The target is DNA topoisomerase IV from Gilvibacter.

Target sequence: MKKILLLSCCFILLFACQEPERDCPNFKTGTFTFEEFVGGELKQTTFVRNDSIEIDYYDEKIDTFSIRWINDCEYVMKNLRPKNQSEERPVHFKILKTEGDTYTFEYAMVIKKNKANKRYVRQGTAKKVSEETSRN

Starting minibinder sequence: GKLSEEEMEEVAEELAQKYGANPKFFGFTAMYIVDEAEDVLDENPDEDDVEVLEEVAKRILEDEQ

This is the structural model for those sequences.
């Protein structure tokens, strides 16, 4: 009786120490959406990612980025045709959480201001909508 | 008038939307707008915050014809 209770307690402790694994590889490639609500209006970016390139589509516009994966959950994006100085800096992405067809990401950019660097960090949520890695 | 830092960020994010920035990067675009506007306001402290934010957003984001 006492030995069975002790073993059961150890099983509970082992399960309590486990975290769900992020399913980051599922989100490396495909077609995704990002949405943000600003000023009472919903705005959306659809983006297509393969192993090395992402193309963002929004409001009849296109941004194209190179991608370099650091590990399964982190990558660096760089705009290949920046239109202004805000687009010239690499953006660092980290997948924080995955759930079903959605992922939560943290992304960061360093901006030089007055001889000092400032680091800006934001979070967002994206949804995978298909496995397609190209769009016409 | 004068805006708090949070108010400037909110206005700048609305300006990023108004001038057609990539929605995925509204927050970063807004921070760039605020940083540039702060430099203008440091040199012109009597100017209105909202007017400077919009002038900066136009300069950065408006397409050239």
């Amino acid at each position: 009786m006492k030995k069975i209770l002790l073993l059961s307690c150890c099983f509970i402790l082992l399960f309590a120490c486990q975290e769900p694994e992020r399913d980051c590889p599922n989100f490396k490639t495909g077609t995704f959406t990002f949405e943000e609500f600003v000023g009472g209006e919903l705005k959306q970016t659809t983006f297509v990612r393969n192993d090395s390139i992402e193309i963002d589509y929004y409001d009849e516009k296109i941004d194209t980025f190179s991608i370099r994966w650091i590990n399964d959950c982190e990558y660096v994006m760089k705009n290949l045709r920046p239109k202004n100085q805000s687009e010239e800096r690499p953006v660092h992405f980290k997948i924080l959480k995955t759930e079903g067809d959605t992922y939560t990401f943290e992304y960061a950019m360093v901006i030089k201001k007055n001889k000092a660097n400032k680091r800006y960090v934001r979070q967002g949520t994206a949804k995978k909508v298909s496995e397609e890695t190209s769009r016409n | 008038g004068k805006l708090s830092e949070e108010e400037m960020e909110e206005v700048a994010e609305e300006l990023a939307q108004k001038y057609g920035a990539n929605p995925k990067f509204f927050g970063f675009t807004a921070m760039y707008i605020v940083d540039e506007a702060e430099d203008v306001l440091d040199e012109n402290p009597d100017e209105d915050d909202v007017e400077v934010l919009e002038e900066v957003a136009k300069r950065i984001l408006e397409d050239e014809q």

All structures and binding outcomes described here are computed predictions, and none comes from an experiment.

The first variant changes the binder's G to S at position 27, in its second helix, where the glycine only grazes target R122. Predicted affinity is about the same. The serine lies against R122 and hydrogen bonds to it through both backbone and side chain, but polar contacts like these may do little more than replace bonds to water. The starting design remains the reference, the best design so far, on which each new variant is built.

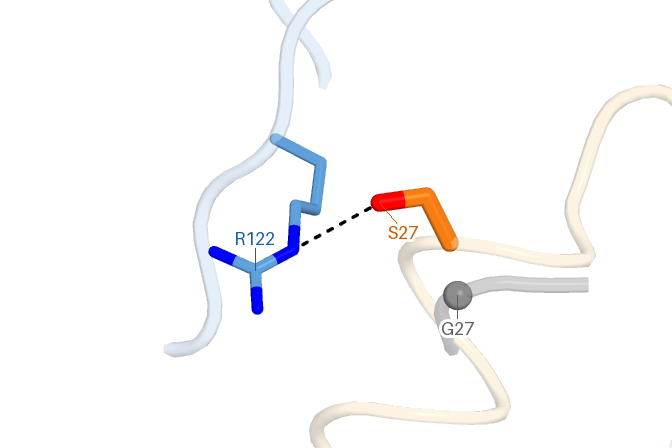
G to S at position 27 beside target R122, with the old side chain in gray, the new one in orange and the target in blue. Here and below, any dashes link polar atoms that lie close in one sampled model; the description keeps to bonds found in a majority of the models.

Next door, F to Y at position 26 alters a ring that rests on target V38 and K43. The mutation is predicted to strengthen binding. Tyrosine keeps both partners, while binder P23 gains contact with target F34 and binder F25 and F28 lose some of their packing. A hydroxyl may suit this partly charged surface, though it forms no evident hydrogen bond and the contacts do not really explain the gain. Y26 becomes part of the reference.

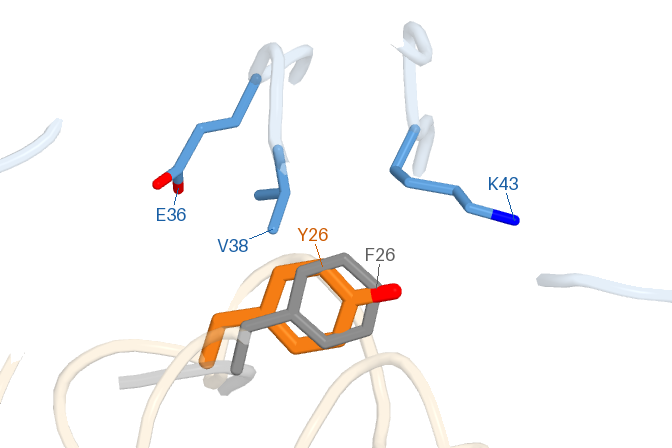
F to Y at position 26, with target E36, V38 and K43.

In the third helix, L to I at position 61 replaces a residue that leans on target S86 and makes a backbone hydrogen bond to target N84. Predicted affinity is much lower. The isoleucine holds no lasting contact with the target, and neighbouring binder I60 loses its backbone pairing with target Q85, although it picks up a bond to N84. Isoleucine branches right next to the main chain, which may shift this end of the helix out of register. L61 stays.

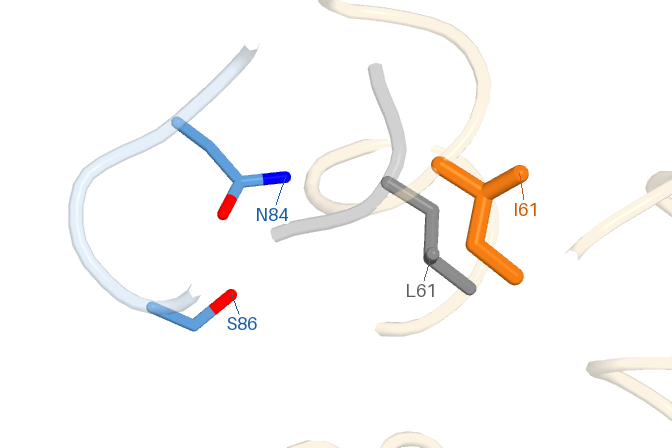
L to I at position 61, with target N84 and S86.

The next variant pairs G to S at position 20 with E to Y at position 62, both in binder loops. The glycine's backbone hydrogen bonds to target K61, and the glutamate just brushes target K83 and N84. Together they are predicted to weaken binding greatly. S20 still bonds to K61 and Y62 hardly reaches N84, but binder Q17 and N22 lose hydrogen bonds to target V38 and T45. The turn before the second helix may need glycine's backbone freedom, though the tyrosine could also be responsible. Neither mutation is kept.

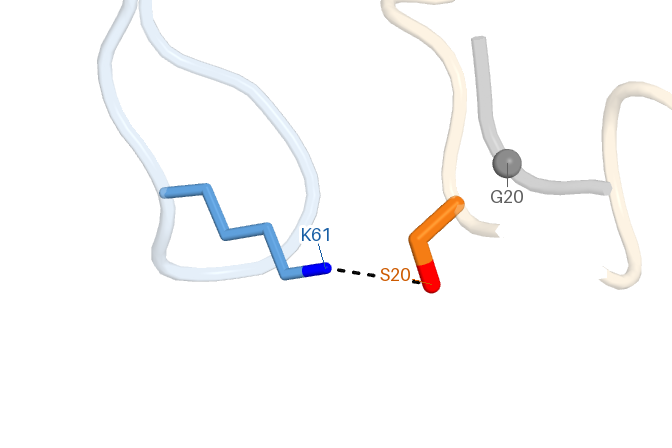
G to S at position 20, with target K61.

Back in the second helix, F to L at position 28 comes with Y to W at position 32. F28 sits against target R89, V91, Y107 and M109, with a backbone hydrogen bond to Y107. Y32 touches target Q85, S86 and R89 and hydrogen bonds to Q85. Predicted affinity is higher with this pair. L28 settles among target Y107, A108, M109, Y120 and V121, while W32 gives up the hydrogen bond but extends its packing to M109, I111 and Y120. Binder D35 also gains a salt bridge to target K118. A smaller side chain one turn from a larger one may fill this largely hydrophobic surface better, although neither can be credited alone. Both enter the reference.

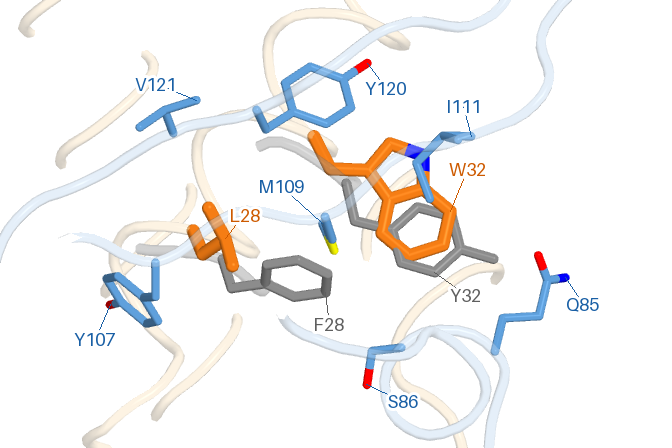
F to L at position 28 and Y to W at position 32, with target Q85, S86, Y107, M109, I111, Y120 and V121.

E to D at position 6 shortens a residue in the first helix that has no sustained contact with the target. Predicted affinity is essentially unchanged. The aspartate also stays clear of the interface and carries the same charge, so the target presumably sees no difference. The reference keeps E6.

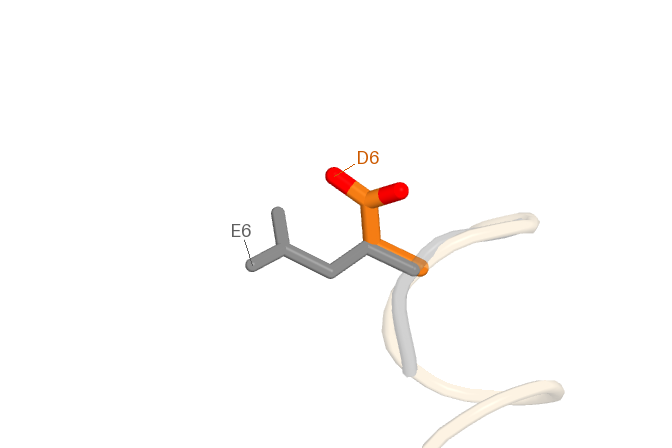
E to D at position 6, with no target residue near enough to draw.

The reverse exchange, D to E at position 63, falls in the binder's tail, where the aspartate touches target K83 and hydrogen bonds to N84. Binding is predicted to be much as before. Glutamate keeps the K83 contact and loses the hydrogen bond, which suggests that this peripheral bond is worth little. D63 is retained.

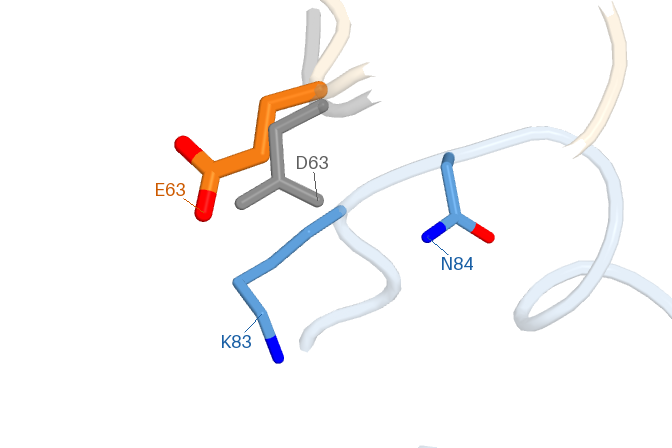
D to E at position 63, with target K83 and N84.

Another variant combines F to I at position 25 with L to F at position 61. F25 nestles into a hydrophobic patch of target F65, V91, F93 and Y107, and L61 makes its backbone bond to target N84. There is no appreciable change in predicted affinity. I25 reaches only F65 and V91, while F61 keeps the N84 bond and packs against S86, as does binder T29. Losses and gains may cancel. Phenylalanine, like leucine, branches farther from the backbone than isoleucine does, which fits the idea that shape near the main chain matters at position 61. The reference stands.

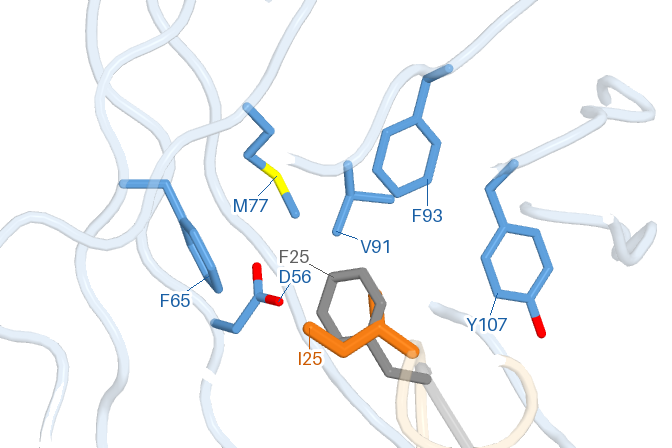
F to I at position 25, with target D56, F65, M77, V91, F93 and Y107.

Q to Y at position 17, late in the first helix, replaces a side chain that lies across target V38 and K43 and hydrogen bonds to E41. Predicted affinity stays about level. Tyrosine preserves the E41 bond and the K43 contact but leaves V38, so the ring seems to do much the same job as the glutamine. It is not adopted.

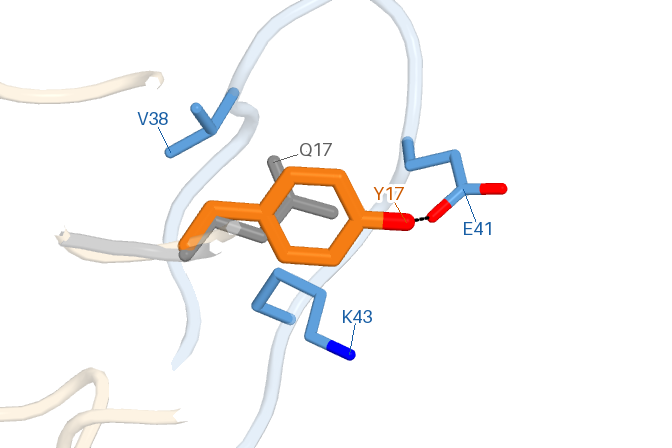
Q to Y at position 17, with target V38, E41 and K43.

Q to E at position 17 puts a charge on that same glutamine site, again beside target V38, E41 and K43. This too is predicted to leave binding about where it was. The glutamate forms a salt bridge with K43 but trades the hydrogen bond to E41 for a close approach of like charges. Attraction and repulsion probably offset each other, and Q17 stays.

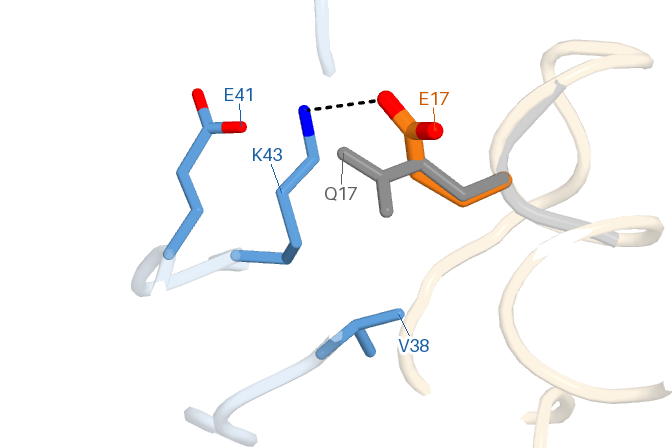
Q to E at position 17, with target V38, E41 and K43.

Y to M at position 26 is tried together with M to R at position 31. The tyrosine rests on target V38 and K43, and the methionine on target Y120, V121 and R122. Predicted affinity is comparable to the reference's. M26 only skims V38. R31 lies along Y120 and R122 and hydrogen bonds to the backbone of V121, but brings its positive charge near R122. The new bond might make up for the repulsion and lost packing, though the pair cannot establish that. Neither is carried forward.

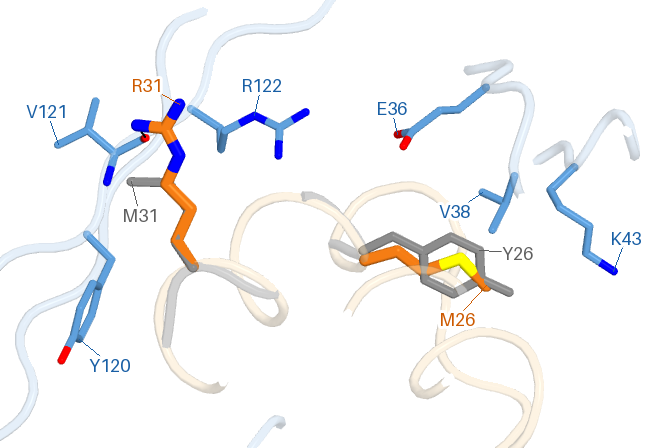
M to R at position 31 and Y to M at position 26, with target E36, V38, K43, Y120, V121 and R122.

P to V at position 23 and E to M at position 36 both lie in the binder's second helix. The proline, at the start of the helix, contacts target K43, Q44 and Y58, while the glutamate scarcely meets target K113. The variant is predicted to weaken binding. V23 keeps the proline's partners and M36 makes no persistent contact, but binder G27 loses its backbone bond to target R122 and binder M31 slips off V121. Proline often stabilizes the first turn of a helix, so its loss may loosen the fit, though removing an acid near K113 could also contribute. Both mutations are dropped.

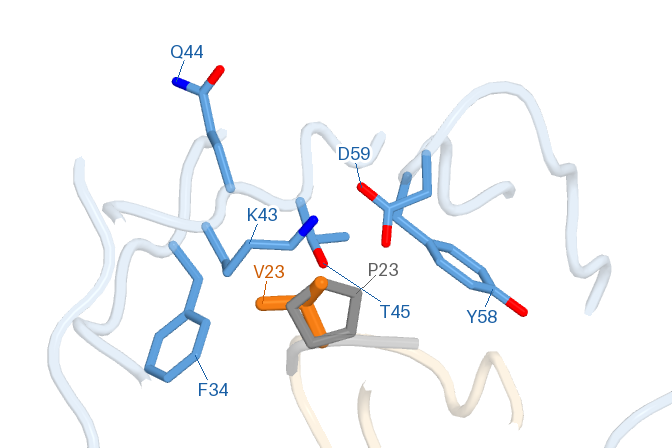
P to V at position 23, with target F34, K43, Q44, T45, Y58 and D59.

Next, F to V at position 25 accompanies I to T at position 60. F25 occupies the patch of target F65, V91, F93 and Y107, and I60 touches target S86 and pairs backbone to backbone with Q85 and S86. Predicted affinity hardly moves. V25 retains only Y107, but binder K24 now packs against F93, perhaps covering part of the vacated surface. T60 preserves the isoleucine's contacts, as expected for bonds made by the main chain. The reference is unchanged.

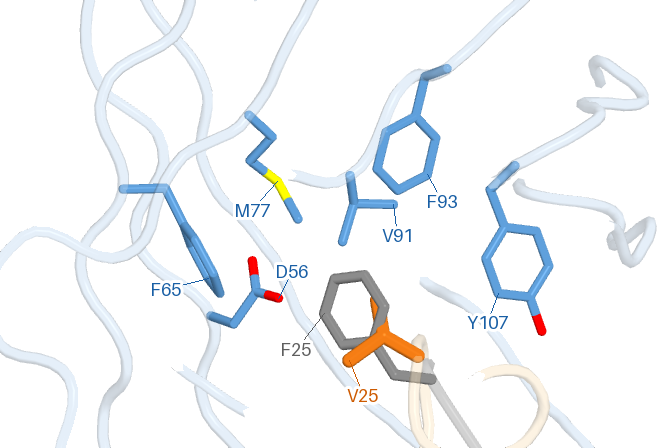
F to V at position 25, with target D56, F65, M77, V91, F93 and Y107.

M to L at position 31 and I to L at position 60 exchange one hydrophobic side chain for another at both sites. M31 lies on target Y120, V121 and R122, and I60 has its S86 contact and backbone bonds to target Q85 and S86. The predicted effect on binding is negligible. L31 holds on to Y120 and R122, and L60 keeps the backbone pairing while its side chain turns to Q85. Both sites appear tolerant, and M31 and I60 remain.

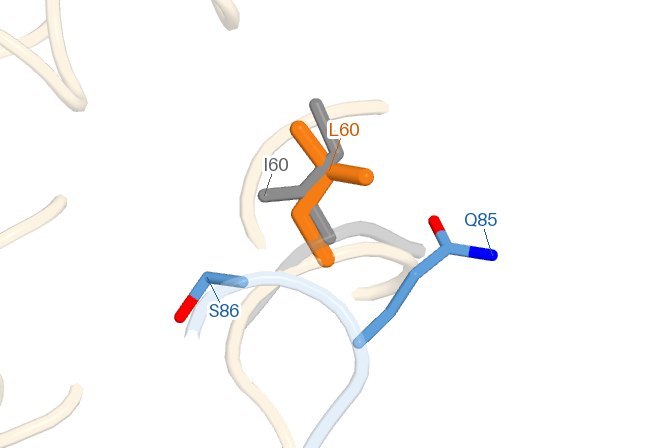
I to L at position 60, with target Q85 and S86.

Y to W at position 19 enlarges a ring at the end of the first helix that has only a glancing contact with target K61. Predicted affinity is similar. Tryptophan comes no closer to engaging K61, so its extra surface probably goes unused. Y19 is kept.

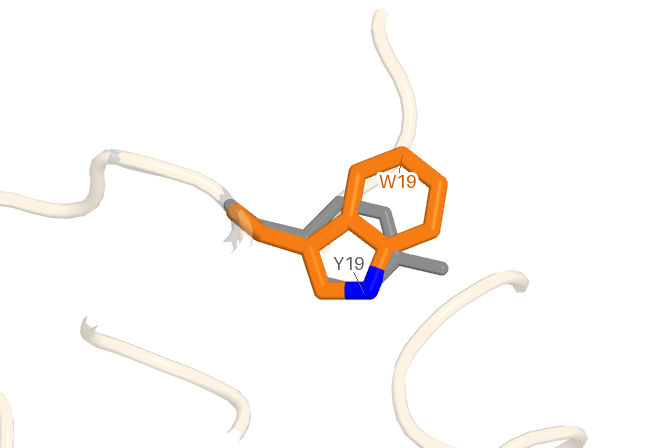
Y to W at position 19, with no target residue near enough to draw.

P to V at position 23 returns, now with F to Y at position 25. The proline contacts target K43, Q44 and Y58, and the phenylalanine target F65, V91, F93 and Y107. Predicted affinity is lower. Y25 keeps the same partners, but V23 loses Q44, and binder Q17 and N22 lose hydrogen bonds to target E41 and T45. Both variants containing V23 fare worse, which points to the proline without isolating it, since a hydroxyl in the hydrophobic patch could also be costly. Neither mutation is kept.

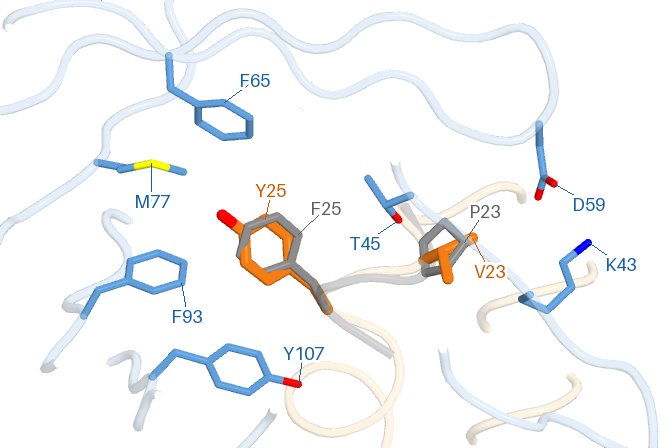
F to Y at position 25 and P to V at position 23, with target K43, T45, D59, F65, M77, F93 and Y107.

The best design overall carries F to Y at position 26, F to L at position 28 and Y to W at position 32. Its predicted affinity is much higher than the starting design's, and its interface is modelled with confidence.

Final sequence: GKLSEEEMEEVAEELAQKYGANPKFYGLTAMWIVDEAEDVLDENPDEDDVEVLEEVAKRILEDEQ

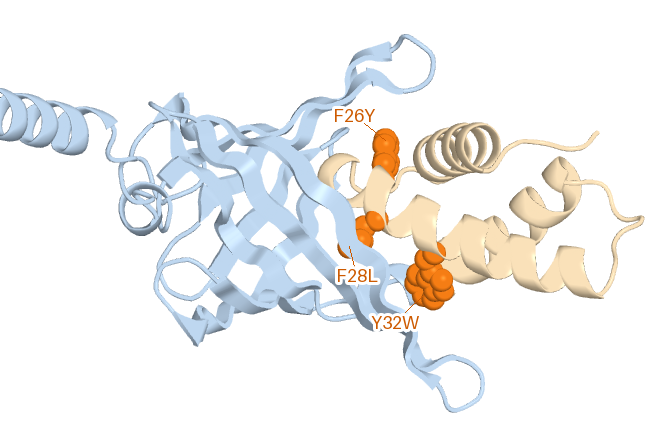
The whole final complex, with the target in pale blue, the binder in pale orange and the side chains that differ from the start as orange spheres.

Against this target, the predictions favor a second helix that lays hydrophobic side chains across the target's strands. Binder L28 and W32 work well as a pair around target Y107, M109, I111 and Y120, and tyrosine is preferred to phenylalanine at position 26, over target V38 and K43. Position 25 suits a nonpolar residue, though smaller ones are tolerated in combination, and position 31 accepts several long or hydrophobic side chains.

Polar contacts frame this core in the model, although their worth is not tested directly. Binder N22 hydrogen bonds to target T45, D56 and D63, binder K24 forms salt bridges with target E54 and D56, and binder D35 and D39 meet target K113, with D35 also reaching K118. At the end of the third helix, the binder's backbone bonds to target K83 through S86, with room for different side chains at position 60 and for leucine or phenylalanine at 61.

The predictions argue against isoleucine at position 61 and, less certainly because the mutations come in pairs, against replacing binder G20 or P23. They show no benefit from the changes tried at binder positions 6, 17, 19, 27 and 63.